Replacements in a nanobody against a HicB-like antitoxin

The surface covered by this nanobody combined strands, loops and a helical face, with acidic side chains lying beside nonpolar ones. It belonged to a bacterial target, the HicB-like antitoxin of toxin-antitoxin system domain-containing protein, and the sequence used may be one domain of it. Each reported effect rests on a calculation from a predicted structure, and nothing was measured.

Target sequence: MRYKIVFEWDEGDGGFTVTVPALPGCITEGDTIEEALVNAKEAIRGYLKALEIQGKPIPQSDAIPFEKQELVINI

Starting nanobody: QVQLVESGGGLVQAGGSLRLSCAASGSTSSIILTGWYRQAPGKERELVAAISGNGRSTYYADSVKGRFTISRDNAKNTVYLQMNSLKPEDTAVYYCAALLRGVYYDYWGQGTQVTVSS

Here is the predicted structure of the unmutated complex.
């Protein structure tokens, strides 16, 4: 199962926020991209397991080979 | 493991406000996601709002955007749901649930009743 994830830089706290469009409310964060990826994997695995235990359907994979990342750079 | 205790529910007139609290105890540093769910009679439990472990990210269902605010107080290990402009359609049992790092199931509180009269 592969899901698209969206990273956004949070200028206020100096870290990344992560959302998963196919999984409403599956959100997390990290201070680096690497940490955010680790946290995203944990959040997705836990979210999907919770759906399975509740007997709810697992959302279809929505990942595509190319995915743009939006970063805001201050000059 | 964690224990979650909801509080702050009650009876309120339409247009009123309530603040729900979800107090967490135990291995609270392992919480990566806390969500507020609600279940009205005869309906499935639905996610209303969620907040990430350090509070950096939030989510709201469309039905509550602009009226509800989720927040956390890390010193008290408590997640709040501020519910404003309440409608009779918001009547439900509200549950908090937490997802922990390295654990493949979520933890649930017992729920708190919110009743909005017209």
């Amino acid at each position: 199962m592969r899901y698209k994830i969206v990273f956004e830089w949070d200028e206020g706290d100096g870290g990344f926020t992560v959302t998963v469009p196919a999984l409403p409310g599956c959100i997390t964060e990290g201070d680096t991209i690497e940490e955010a990826l680790v946290n995203a994997k944990e959040a997705i695995r836990g979210y999907l397991k919770a759906l399975e235990i509740q007997g709810k359907p697992i959302p279809q994979s929505d990942a595509i080979p190319f995915e743009k990342q939006e970063l805001v750079i201050n000059i | 493991q964690v224990q979650l205790v909801e509080s702050g529910g009650g009876l309120v007139q339409a247009g009123g406000s309530l603040r729900l609290s979800c107090a967490a105890s135990g291995s609270t540093s392992s919480i990566i996601l806390t969500g507020w769910y609600r279940q009205a009679p005869g309906k499935e439990r639905e996610l209303v709002a969620a907040i990430s472990g350090n509070g950096r990210s939030t989510y709201y269902a469309d039905s509550v955007k602009g009226r509800f605010t989720i927040s956390r107080d890390n010193a008290k290990n408590t997640v709040y749901l501020q519910m404003n402009s309440l409608k009779p359609e918001d009547t439900a049992v509200y549950y908090c649930a937490a997802l922990l790092r390295g654990v493949y199931y979520d933890y649930w509180g017992q729920g708190t009743q919110v009743t909005v009269s017209s």

Numbering runs sequentially along each chain, without an antibody scheme. Initially, the binder's CDR2 lay along the target's strands around I27 and E29, while CDR1 and CDR3 reached the helix from N39 to K49. Each step was compared with the parent sequence, meaning the best design up to that point.

Step 1. Replacing I with V at position 32, in CDR1, was disfavored by the calculation. The isoleucine had rested against target E42 and A43, and with valine the complex could not be placed reliably. Valine is shorter by one carbon, so reach toward the helix may have mattered.

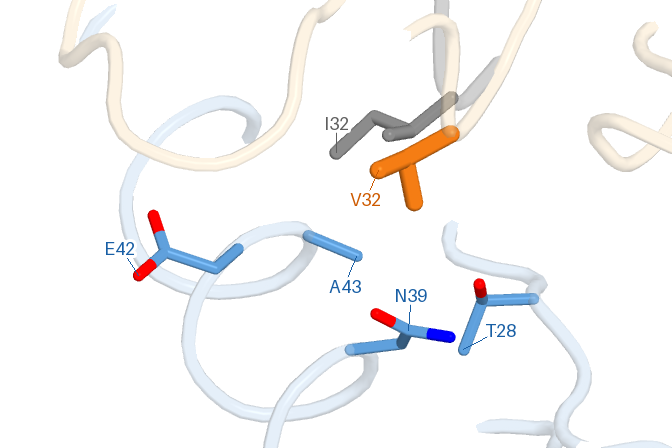
I to V at position 32 near target N39, E42 and A43, with the old side chain gray, the new one orange and target residues blue. The close-ups each come from a single predicted structure, whose polar contacts are dashed; the discussion ignores those that don't recur across predictions.

Step 2. The calculation disfavored L to F at position 33, in CDR1, combined with Y to W at position 104, in CDR3. Binder L33 had touched target I27, and binder Y104 had lain against target R45 and K49. The variant had no dependable pose. Both replacements added bulk, but neither could be blamed individually.

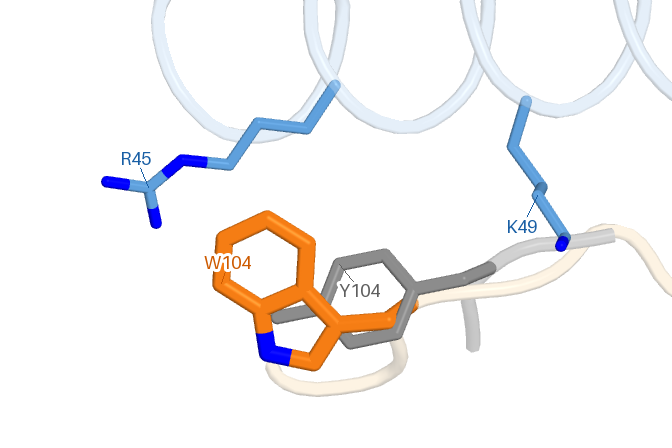
Y to W at position 104, with target R45 and K49.

Step 3. S to R at position 52, in CDR2, was disfavored. The serine had sat against target T28 and hydrogen-bonded to E29, whereas the arginine variant's placement was uncertain. A positive charge might seem suited to a neighboring glutamate, but there was probably too little room for so long a side chain.

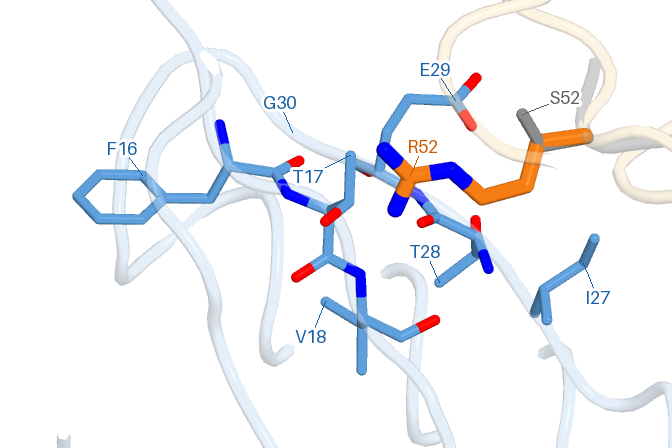
S to R at position 52, laid onto the earlier design's pose, with target T17, I27, T28 and E29.

Step 4. A more modest replacement, S to V at position 52, was also disfavored. Again the prediction settled on no reliable arrangement. Valine has no hydroxyl to offer target E29, and together with step 3 this suggested a site suited to a small hydrogen-bonding side chain.

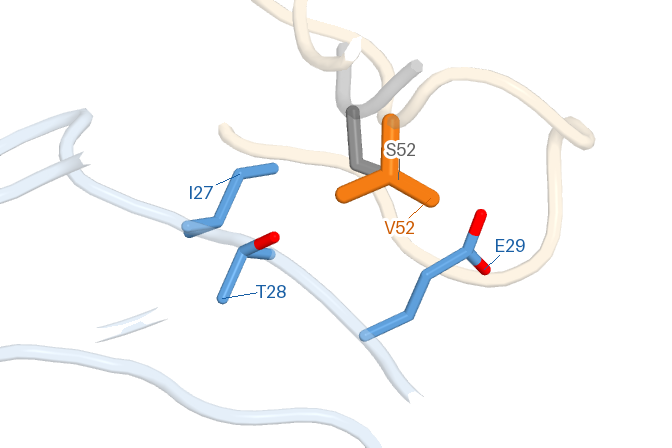
S to V at position 52, with target I27, T28 and E29.

Step 5. N to Q at position 54, in CDR2, together with Y to N at position 105, in CDR3, was favored by the calculation. The glutamine retained packing and a backbone hydrogen bond with target E29, though the asparagine's side-chain bond disappeared. Position 105 went from grazing target I53 to grazing K49. Elsewhere, binder Y37 met target Q54, binder V103 formed a backbone hydrogen bond with target R45, and binder D106 reached target G46, while binder R56 and Y59 lost some packing. Closer seating on the helix may explain the gain, but neither replacement was tested alone. Both entered the parent sequence.

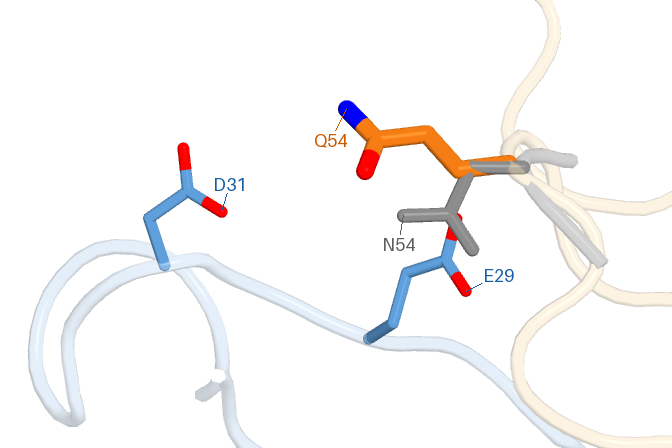
N to Q at position 54, with target E29 and D31.

Step 6. On the new parent sequence, I to V at position 32 was disfavored by the calculation once more. Isoleucine had spanned target N39, E42 and A43, while valine touched only N39. This supported the inference that the shorter side chain left part of the helix uncovered.

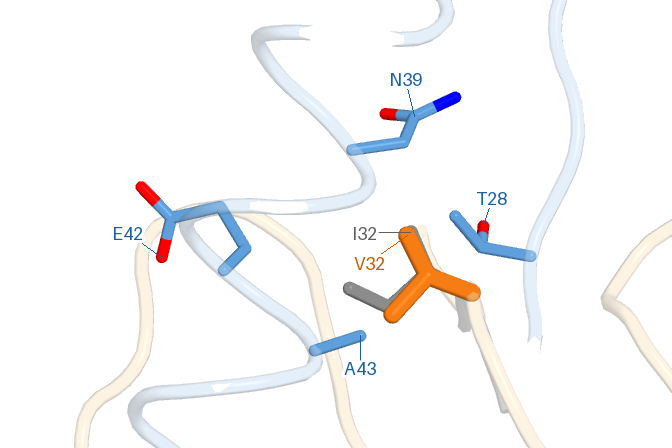
I to V at position 32, with target T28, N39, E42 and A43.

Step 7. The calculation was essentially indifferent to L to N at position 33. Packing against target I27 gave way to a hydrogen bond with that residue's backbone. Binder A50, G55 and R56 gained contacts at target I27 and E29, while binder R56 lost its bond to target G30 and binder D106 left target G46. The gains and losses apparently balanced, and leucine stayed.

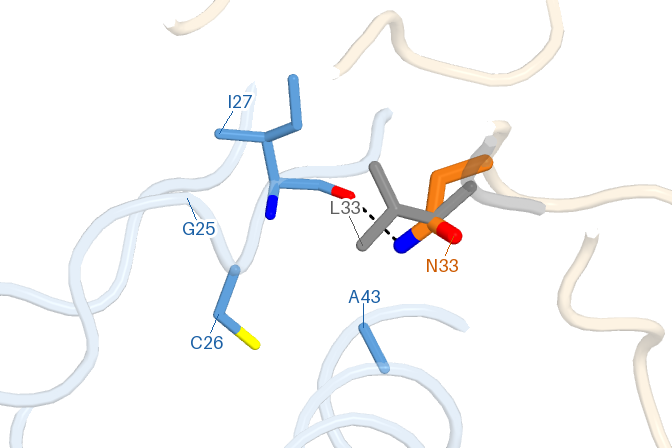
L to N at position 33, with target G25, C26, I27 and A43.

Step 8. R to E at position 101, in CDR3, was strongly disfavored. The arginine had hydrogen-bonded to target N39, and no trustworthy pose emerged with glutamate. Reversing the charge so close to target E42 probably introduced repulsion as well as disrupting that bond.

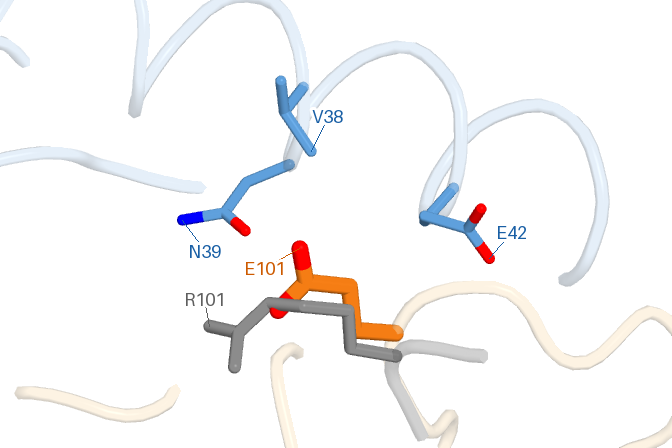
R to E at position 101, laid onto the earlier design's pose, with target V38, N39 and E42.

Step 9. The calculation heavily disfavored I to G at position 32. Glycine removed the side chain that had covered target N39, E42 and A43, and the binder's position became uncertain. Lost packing and a more flexible CDR1 were both plausible causes.

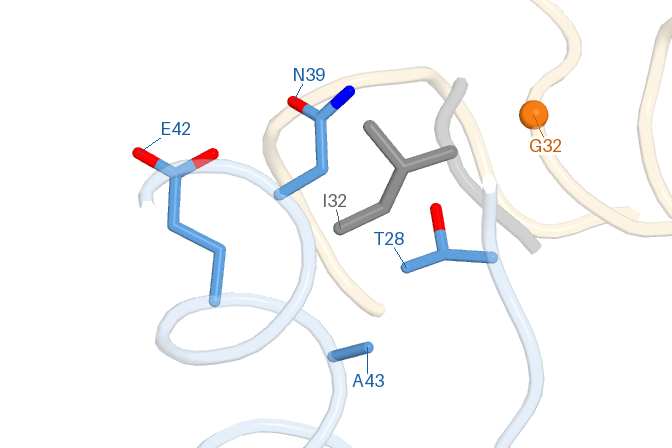
I to G at position 32, with target T28, N39, E42 and A43.

Step 10. R to H at position 56, in CDR2, paired with G to Y at position 102, in CDR3, was disfavored. Binder R56 had formed a salt bridge with target D31 and hydrogen bonds at E29 and G30, and binder G102 had a backbone hydrogen bond to target E42. The variant could not be placed with confidence. Histidine is shorter and mostly uncharged, and tyrosine could have strained the loop, but their effects were not separable.

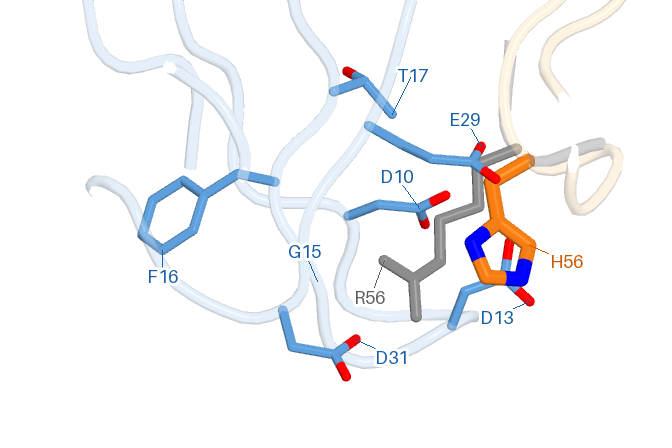
R to H at position 56, with target D13, T17, E29 and D31.

Step 11. Enlarging the side chain, with I to F at position 32, was disfavored. The ring touched target E42 and A43 but no longer N39. Binder Y59 gained packing on target I27 and binder R101 a salt bridge with target E42, yet binder Y37, L99 and V103 each lost a helix contact. Since smaller and larger residues both fared worse, isoleucine's particular shape seemed to fit this site.

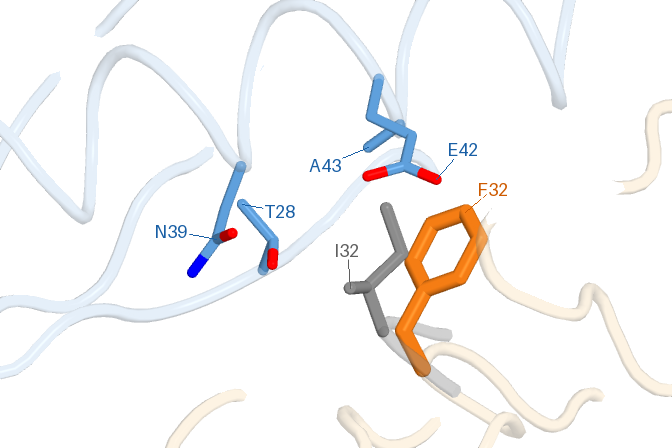
I to F at position 32, with target T28, N39, E42 and A43.

Step 12. G to H at position 55, in CDR2, was disfavored by the calculation. The glycine had only brushed target E29, yet its replacement left the pose unresolved. The contacts did not explain this, although the loop may have needed a backbone conformation that glycine adopts easily.

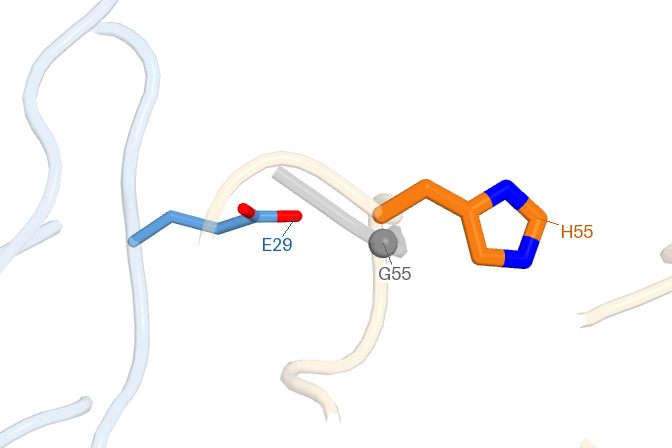
G to H at position 55, with target E29.

Step 13. The calculation disfavored A to V at position 50, in CDR2. Alanine had scarcely reached target G25 and I27, whereas valine packed against both. Binder Y59 also regained target I27, while binder D106 lost target G46. The extra packing did not account for the outcome, and it may have come at the expense of the fit on the helix.

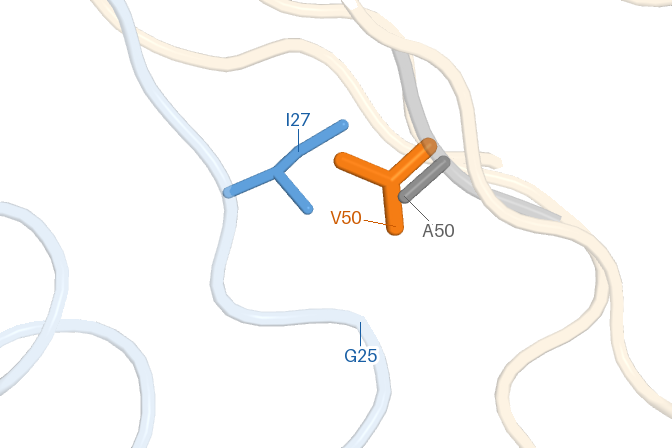
A to V at position 50, with target G25 and I27.

Step 14. R to N at position 56, made alone, was disfavored by a wide margin. No credible pose remained to replace the arginine's contacts with target E29, G30 and D31. Asparagine, like the histidine of step 10, lacks arginine's reach and dependable positive charge, which this acidic patch appeared to reward.

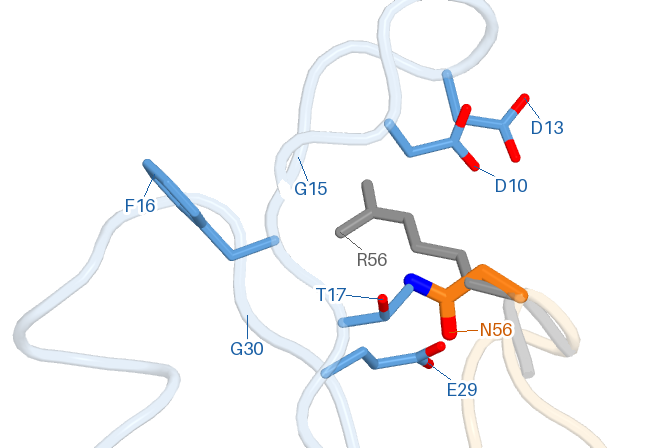
R to N at position 56, laid onto the earlier design's pose, with target D13, T17, E29 and G30.

Step 15. S to I at position 57, in CDR2, was favored by the calculation. Serine had touched target I27, and isoleucine extended the contact to T17. Binder Y59 returned to target I27, and binder G55 and R56 gained a backbone hydrogen bond and a salt bridge, respectively, with target E29, although R56 lost its bond to target G30. The branched nonpolar side chain probably covered the face of the strands better. It joined the parent sequence.

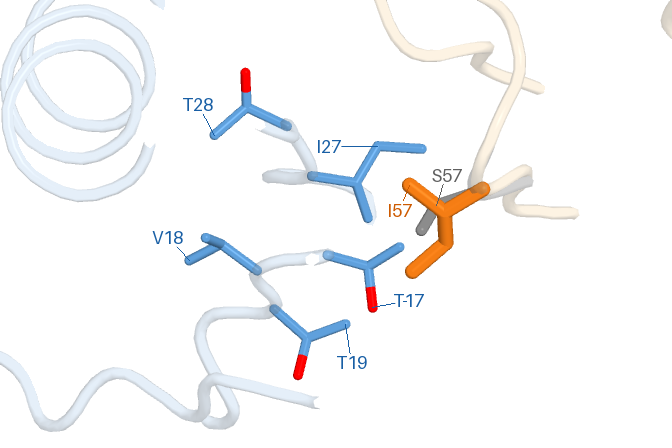
S to I at position 57, with target T17, T19, I27 and T28.

Step 16. The calculation strongly favored L to I at position 99, in CDR3. Both isomers packed against target A43 and G46. Framework W108 of the binder gained contact with target A50, and binder R56 lost contact with target D13. These small shifts did not explain so large an effect, but branching nearer the backbone may have seated the loop better over the helix's small residues. The replacement was carried forward.

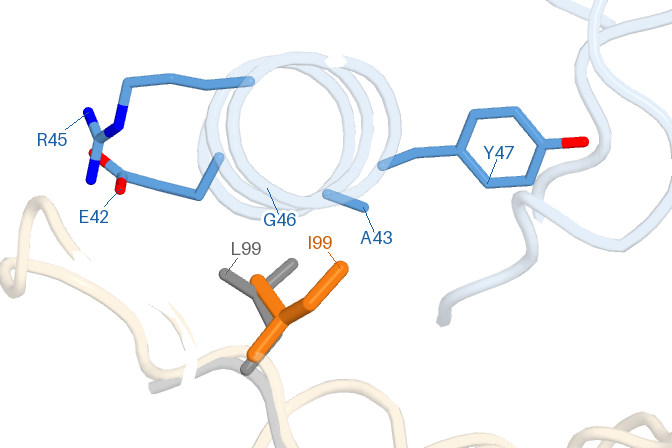
L to I at position 99, with target A43, G46 and Y47.

Step 17. D to L at position 106, in CDR3, was neither favored nor disfavored to any clear degree. The contact moved from target G46 to K49 and A50, while binder Y104 lost target K49. Binder E44 and R45 reached target K56, and binder R56 regained target D13. The interface seemed rearranged without net benefit, so aspartate was retained.

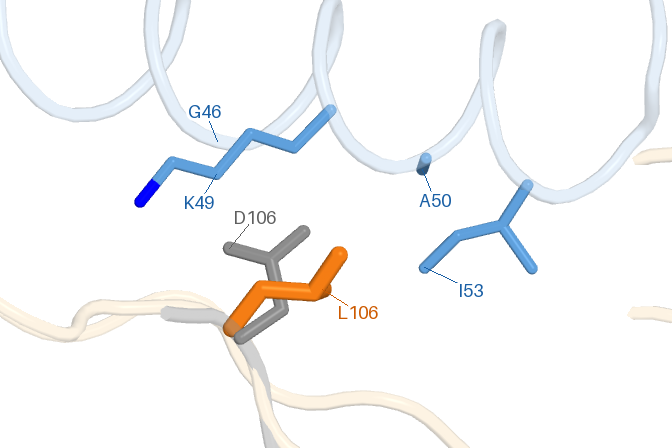
D to L at position 106, with target G46, K49, A50 and I53.

The best design overall was the one from step 16, carrying N to Q at position 54, S to I at position 57, L to I at position 99 and Y to N at position 105. The calculation favored it far above the starting design, and its interface was predicted with confidence.

Final nanobody: QVQLVESGGGLVQAGGSLRLSCAASGSTSSIILTGWYRQAPGKERELVAAISGQGRITYYADSVKGRFTISRDNAKNTVYLQMNSLKPEDTAVYYCAAILRGVYNDYWGQGTQVTVSS

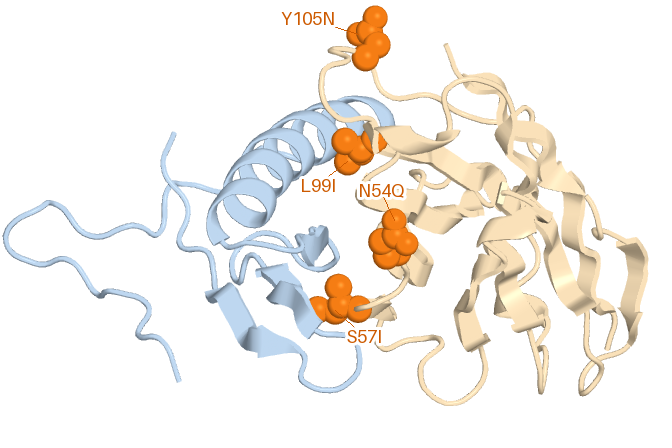
The final complex, with the target pale blue, the binder pale orange and the side chains that differ from the start as orange spheres.

Against this target, the predictions favored matching both its acidic patch and its nonpolar surfaces. Around target E29 and D31, they favored a small hydroxyl at binder position 52, glycine at 55 and a long, positive arginine at 56. On the helix, they preferred arginine to glutamate at binder position 101, beside target N39 and E42. Isoleucine was the preferred side chain at binder position 32 against target N39, E42 and A43, at 57 across target T17 and I27, and at 99 over target A43 and G46. Binder Q54 and N105 were supported only as a pair, and positions 33 and 106 each tolerated a change of polarity.

The predictions argued against shrinking or enlarging binder I32, adding bulk at 50, 52 or 55, giving up the positive charge at 56, and placing an acid at 101. Additional contacts alone did not reliably make a design better in the calculation.